# Fitting a two-helix minibinder to a serine hydrolase

The surface covered here, on a serine hydrolase from Pseudomonadota, combines short stretches of helix, exposed loops and the edge of a sheet. It offers a mix of hydrophobic and charged side chains to a 69-residue binder with two helices.

Target sequence: MSLAVLAAATLLTASPAEAELQAAVAALPRSSAVHLEGRCLPQGRGAAVGLADADAGRPMTVDTPLRIASNTKTFTAATALRLWEQELLDLEAPIAGLIDPQLDALLRARGYDTGRITVRHLLTHSAGLYDHGSDPRFTQTLFGDPERRWSREDLVRLSMSYAGPQGAPGEKFLYSDTGYILLGDMIERITGQSLAAAVRDQLSLDRLGLASTWWEIMEPQPETAPDRARQFLGEREATGIDASMDLYGGGGLVMSARDMARFMAALFEGRVFARPETLAEMTRPGAHPGGDYYRMGLMAYGEGQAQAYWHSGFWGTVAYYSPGKGVAVAGVTVNQDGYRALDKQVQAQIDGFTPAVPCPGGMGR

Starting binder sequence: MSEKEKILSDSIWFLNFLMRQLKQIQEDLRELIEKNPNAHQSKKYSQLRQEIREVEKQIEKTIELIAEI

This is the structural model for those sequences.
């Protein structure tokens, strides 16, 4: 077989869907990666554009890791639900008996009724907790003192200094990073492990083959993982902000687009939970205002067969899974100001997905 | 530059960053409406409106921070 025939055969194997994805990703305004995989696309498909590190000339790939910020909440919630299905955690239990007594005291001193706030309220963002993560005073501190190390207690104390209760427990959806920091605390107390170790064990991350995934500070970078991307907020580089500012369950993971899509597929396709009822609980809408939008570590997008579950990360990450289409789509971009173009492209990929061959069955088959 | 001047500069920078985000969300909303005149009944419209409200809230708090300096 001649080299010309080999070259022609190689060129002829590119699908129209691969070429369309490559063109769409190449048009994104910032260095980015997008990856799709799932039961209806088992071989996966991905594309990347630009540089992970412009000074080093290192290309962006679908395996390039970066901070995923609030995309971590899907993992924290899934870990809590793994403990729930093992009867080690009751979703209806008050947090007063589950979180560190010092954290409980801080909340009570600020007027929170930790005897009425439940684990479910934290998971669904319906506890009435203020969100220190969205307060501009927190952002100011991060840029003014980027090397500062934060403990979990430091962050809770800071949140309590900003404001008190924003509503009654169970009253409404009100996103709070502080609430997921408390979930991280109770996971550590229940398991006796670091949050990173508990998440890795409970979700079987090693078995899932997530080669570019680790908890910053708490775990070493895997030896085979590429070096992570430098990350930006507009013209300001944020890579050097100490990881402890977003580490304790509201954030903390470093992941690639491939690993994000792979985890979403595993979660929804029966490779994470022991029981299908657990995933049903994770995706169940709450009756409170906003409970149809945010579930447990996931938001809902779309309708009917196009319905997907998703989450985003502050620095420019997003992941979706569509049960009806049997596909996950994840994207990462190195600059937060490119996030909206990235998310629009990721939504277009999932909305327009049609498997090349009939895709059999639902989960568990 | 004094600590006060740095805090003010960082806060103004962040305000400009938020204004750019708001502009982008508003452009996405305009594009959605242009493509579908009845889009205001969709989940996507509702999501974009919620994102606008959240960014507007952050802008208000950032202005308050600047005023305290």

All structures and outcomes here are model predictions, untested by experiment. Each design is built on the best one so far, called the working design. Residues numbered up to 69 are the binder's, and those above 100 are the target's.

## F17→I/K43→H

On the binder's first helix, F17 rests against target L233 and Q336. On the second, K43 hydrogen-bonds to the backbone of G302 and leans on E303. The variant's predicted interaction gains strength over the starting binder, and it becomes the working design.

I17 touches only L233, and neighboring F14 now reaches that leucine too. H43 sits against G302 and hydrogen-bonds to E303, while T62 meets P136. The smaller isoleucine may let the helix settle around L233, though either replacement could be responsible.

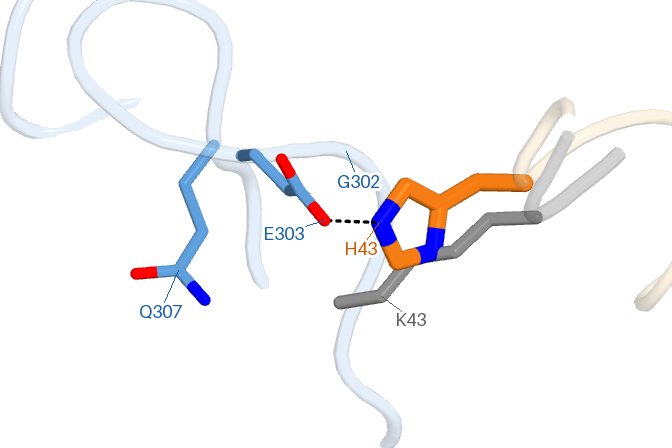
K43→H near target G302, E303 and Q307, with the old side chain gray, the new one orange and target residues blue. The close-ups each come from a single predicted structure, whose polar contacts are dashed; some don't hold up in repeat predictions, and the text doesn't count them.

## I17→F

This design swaps I17, which contacts L233, back to phenylalanine and keeps H43. Judged against the working design, it confers diminished predicted binding, so I17 stays.

The ring regains Q336, but F14 loses L233 and H43 loses E303. New contacts from D10 to F143 and K44 to Q347 apparently do not compensate. This suggests that isoleucine contributed to the previous gain.

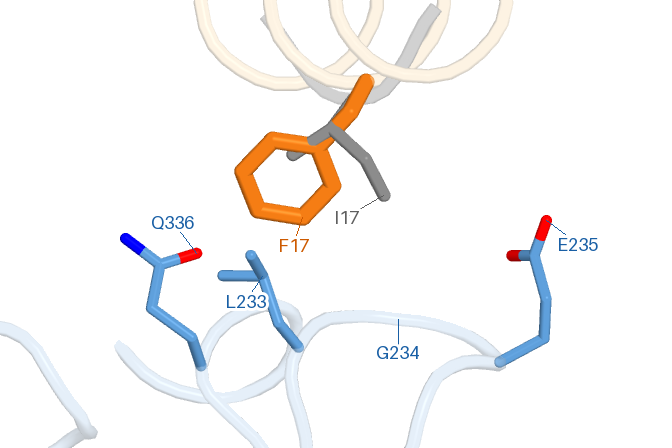
I17→F beside target L233, G234, E235 and Q336.

## F14→I/Q24→T/D28→N/E51→R

F14 lies against P136, T139 and L233. The other positions surround target R340: Q24 rests on it while hydrogen-bonding to the D337 backbone, and D28 and E51 form salt bridges with it, D28 also pairing with K344. The model indicates severely impaired binding, and the replacements are dropped.

No reliable pose emerges. Neutralizing one acid and reversing another beside R340 is a plausible cause, but the smaller side chains at 14 and 24 may also matter.

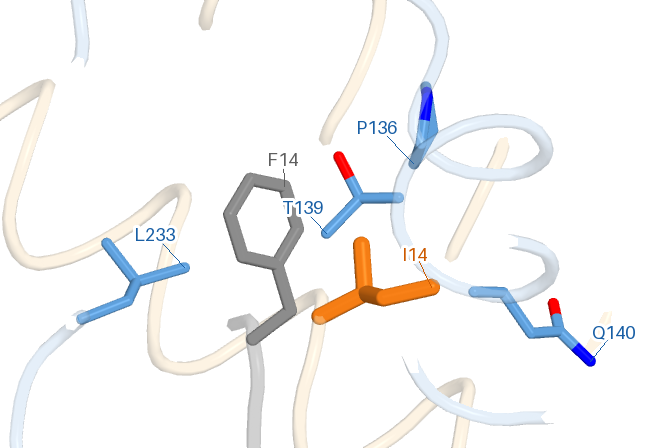
F14→I among target P136, T139, Q140 and L233.

## I7→S/D10→S/I17→N/K61→F

I7 touches Q140, D10 forms a salt bridge with R236, and I17 covers L233. On the second helix, K61 hydrogen-bonds to Y130 and rests on P136. Once these replacements are made, the predicted interaction is badly undermined, and none is kept.

The model cannot place this binder with confidence. The first helix gives up both hydrophobic surface and a charge partner, so the cost cannot be assigned to one position.

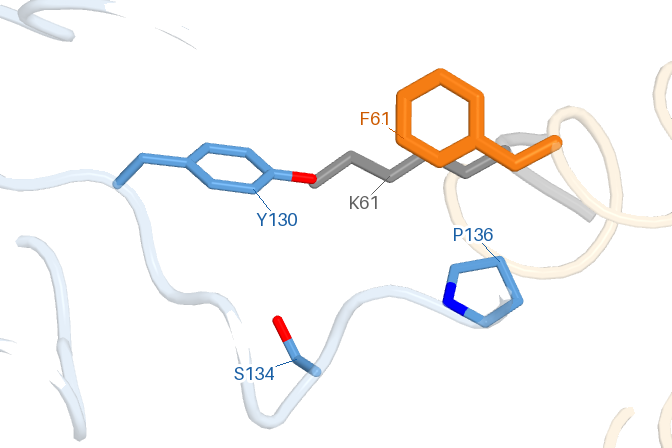
K61→F near target Y130, S134 and P136.

## H43→P/K61→M

H43 contacts G302 and E303, while K61 meets Y130 and P136. The variant's modelled interaction keeps about the strength of the working design, which stays in place.

P43 nestles against Y301 and G302, although K44 loses Y301. M61 lies along D135 and P136. Neither new side chain preserves the old hydrogen bond, suggesting that those bonds are dispensable here.

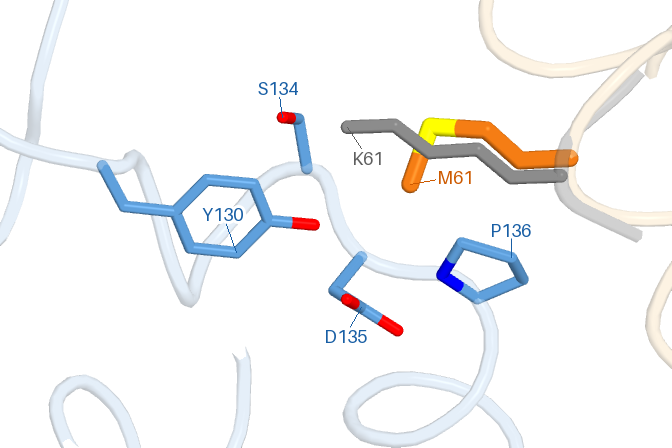
K61→M alongside target Y130, S134, D135 and P136.

## Q47→K

Q47, on the second helix, lies against target W310. Compared with the working design, lysine confers improved predicted binding and is carried forward.

K47 keeps the tryptophan contact and adds a salt bridge to D343. Nearby, H43 gains Y301 but loses its hydrogen bond to E303, and K44 bonds to Q347. Lysine likely suits this spot because its hydrocarbon stem can cover the ring while its tip reaches the acid, outweighing repulsion from nearby R340.

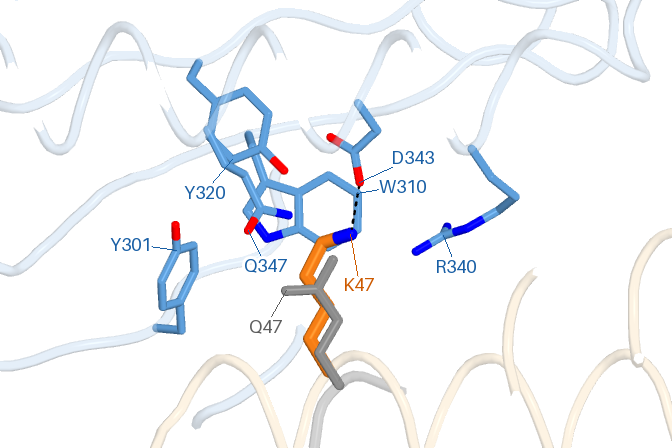
Q47→K among target Y301, W310, Y320, R340, D343 and Q347.

## I25→L/Q50→R/Q58→R/L65→F

I25 rests on R340 and Q50 on Y293. Farther along the second helix, Q58 grazes S134, and L65 covers P136 and R137. The model predicts improved binding, and this becomes the working design.

L25, R50 and F65 keep their predecessors' partners. R58 now lies against S134 and hydrogen-bonds to T139, while T62 loses P136. Arginine's reach and phenylalanine's broader face may both help, but no replacement is tested alone.

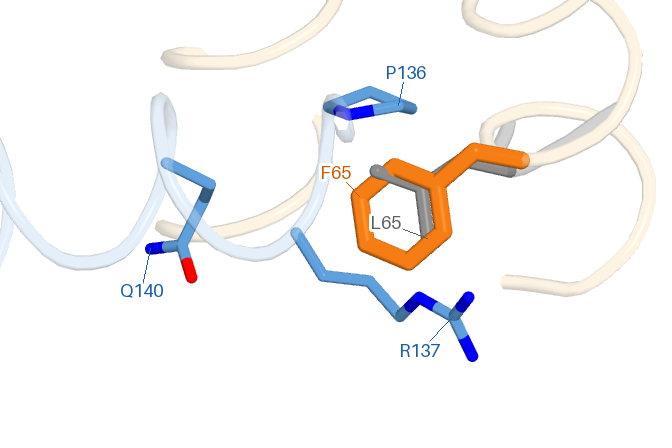
L65→F next to target P136, R137 and Q140.

## W13→F/D28→N/H43→P/K44→R

W13 sits among F143, L233, E235 and R236, hydrogen-bonding to E235. D28 pairs with R340 and K344, H43 touches Y301 and G302, and K44 meets Y301 and pairs with D351. With these replacements, the predicted interaction is greatly weakened, so the design is set aside.

Its placement is uncertain. Since P43 was tolerated in an earlier combination, likelier causes are the loss of tryptophan's bulk and hydrogen bond, or of the charge at 28.

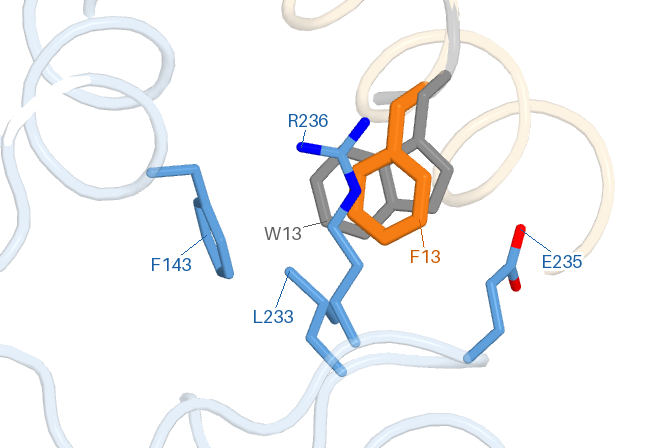
W13→F laid onto the earlier design's pose, with target F143, L233, E235 and R236.

## D10→F

D10, on the first helix, forms a salt bridge with target R236. The variant's computed interaction loses much of its strength against the working design, and aspartate stays.

There is no dependable pose to inspect, but this replacement stands alone. The site probably needs a small acid facing R236, and a bulky ring may also crowd it.

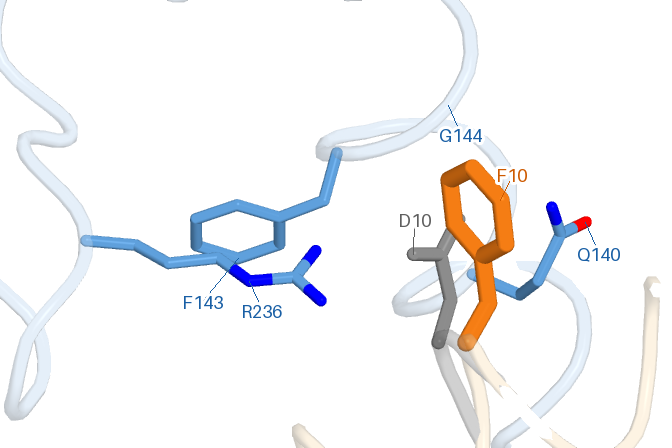
D10→F laid onto the earlier design's pose, near target Q140, F143, G144 and R236.

## I17→K/Q24→R/D28→E/E31→V

Along the first helix, I17 contacts L233, Q24 meets D337 and R340, D28 pairs with R340 and K344, and E31 pairs with K344. Relative to the working design, the set confers sharply diminished predicted binding and is discarded.

The model finds no convincing arrangement. Adding positive charge near R340 while removing an acid beside K344 could be costly, as could placing lysine against hydrophobic L233.

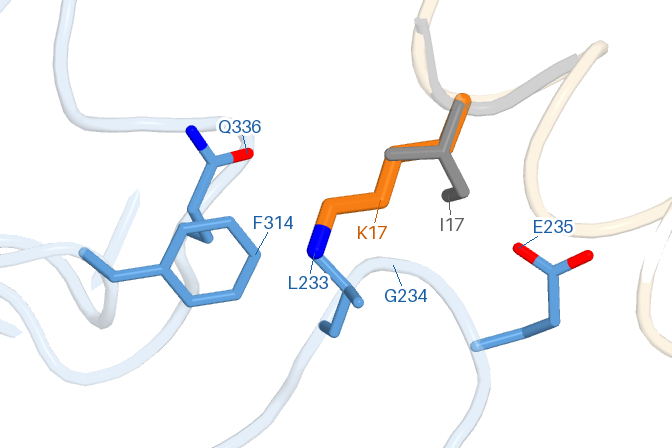
I17→K laid onto the earlier design's pose, with target L233, G234, E235, F314 and Q336.

## D10→N/E51→K/K61→A/F65→Y

D10 pairs with R236, and E51 with R340, despite lying close to acidic D343. K61 and F65 rest on P136, with F65 also touching R137. The prediction is heavily impaired binding, leaving the working design unchanged.

The binder's position is unresolved. Both target arginines lose an acidic partner, which may explain the drop, although the changes around P136 cannot be excluded.

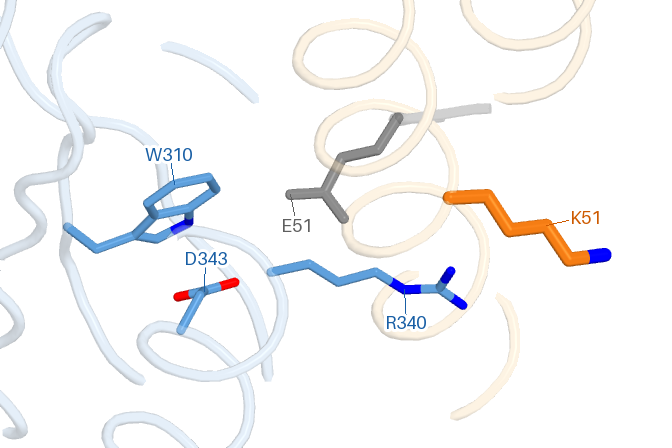
E51→K near target W310, R340 and D343.

## L25→P/D28→A

L25 leans on R340, and D28 bridges R340 and K344. Once both are replaced, the modelled interaction is severely undermined, and neither change is kept.

P25 only brushes R340, and A28 has no stable partner. Alanine cannot form the salt bridges, and proline tends to disrupt the middle of a helix, so either could account for the loss.

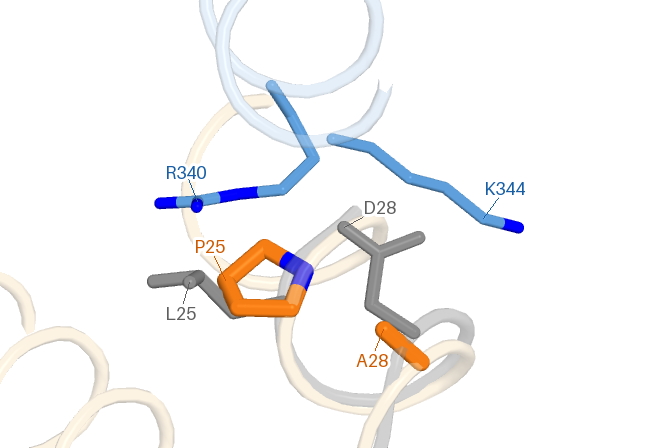
L25→P/D28→A facing target R340 and K344.

## I17→F

I17 still contacts L233, but the binder now also carries L25, K47, R50, R58 and F65. The phenylalanine variant's predicted interaction roughly matches the working design in strength, and I17 is retained.

The ring touches L233, G234, Q336 and D337, and H43 regains its hydrogen bond to E303. F14 keeps L233 this time, so isoleucine's earlier advantage seems to depend on the surrounding sequence.

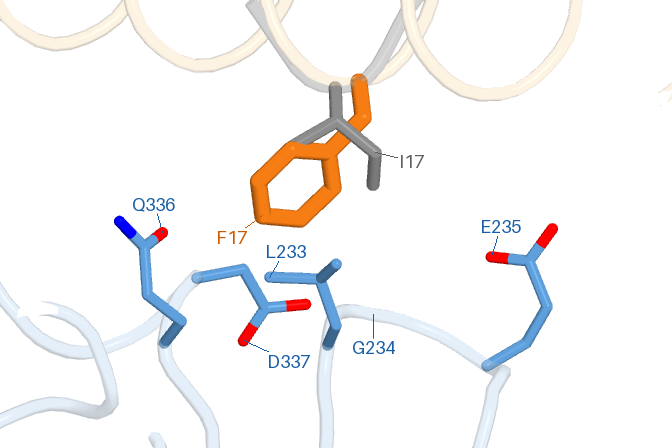
I17→F beside target L233, G234, E235, Q336 and D337.

## E54→K

E54, on the second helix, only skims target Y293. Judged against the working design, lysine confers far poorer predicted binding and is not adopted.

The binder shifts, K54 finds no lasting partner, and L25 and R58 lose their packing against R340 and S134. The faint original contact does not explain so large an effect. One possibility is that E54 balances the positive charges of the binder's own R50 and R58.

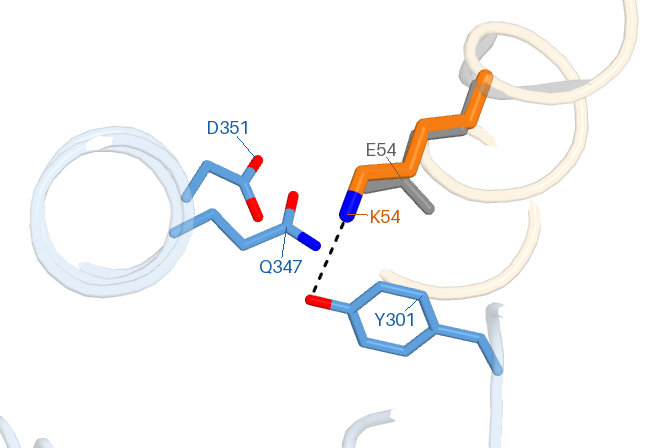
E54→K with the old binder laid onto the new pose, near target Y301, Q347 and D351.

## I7→E/D10→F

I7 rests on Q140, and D10 pairs with R236. The model predicts greatly impaired binding, so the working design stands.

No trustworthy pose results. D10→F was already damaging alone, and an acid about one helical turn away does not rescue it.

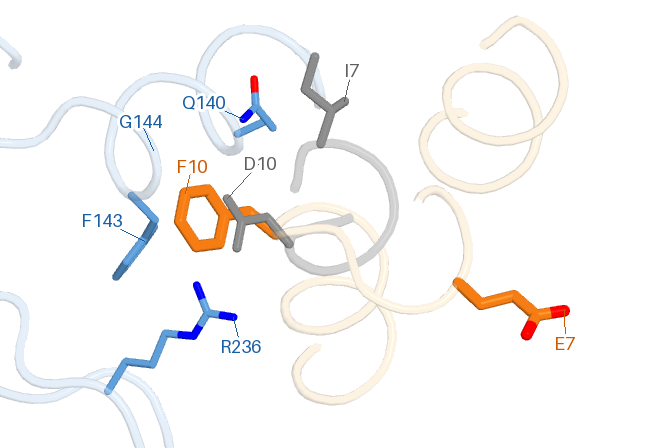
I7→E/D10→F laid onto the earlier design's pose, with target Q140, F143, G144 and R236.

## What this target wants

The best design carries F17→I/I25→L/K43→H/Q47→K/Q50→R/Q58→R/L65→F. It has a confidently modelled interface and is predicted to bind far better than the starting binder.

Final binder sequence: MSEKEKILSDSIWFLNILMRQLKQLQEDLRELIEKNPNAHQSHKYSKLRREIREVEKRIEKTIEFIAEI

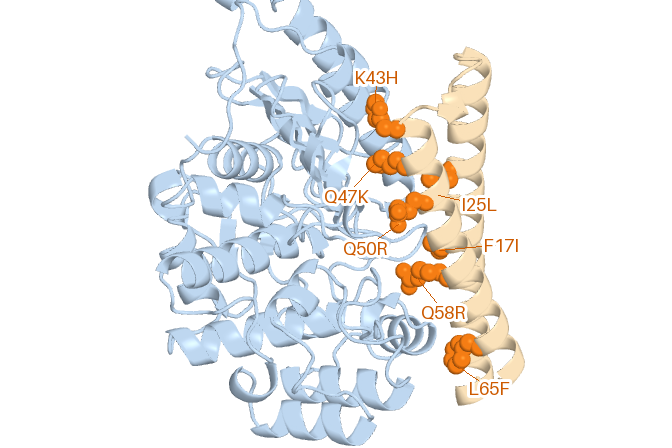
The final complex, with the target pale blue, the binder pale orange and side chains that differ from the start shown as orange spheres.

On the first helix, the predictions favor aspartate at 10 facing target R236, and hydrophobic side chains around L233: W13, F14 and isoleucine or, in some backgrounds, phenylalanine at 17. They also favor keeping the acids D28, E31 and E51 around R340 and K344, although these were only changed in combinations.

On the second helix, they favor lysine at 47, spanning W310 and D343, and retaining glutamate at 54. R50 against Y293, R58 reaching T139 and F65 over P136 are supported as a group, together with L25. Positions 43 and 61 appear more forgiving.

The clearest things to avoid in these models are a bulky ring at 10 and lysine at 54. Stripping acids from around the target's basic residues, making position 17 polar and putting proline in the middle of the first helix also look unfavorable.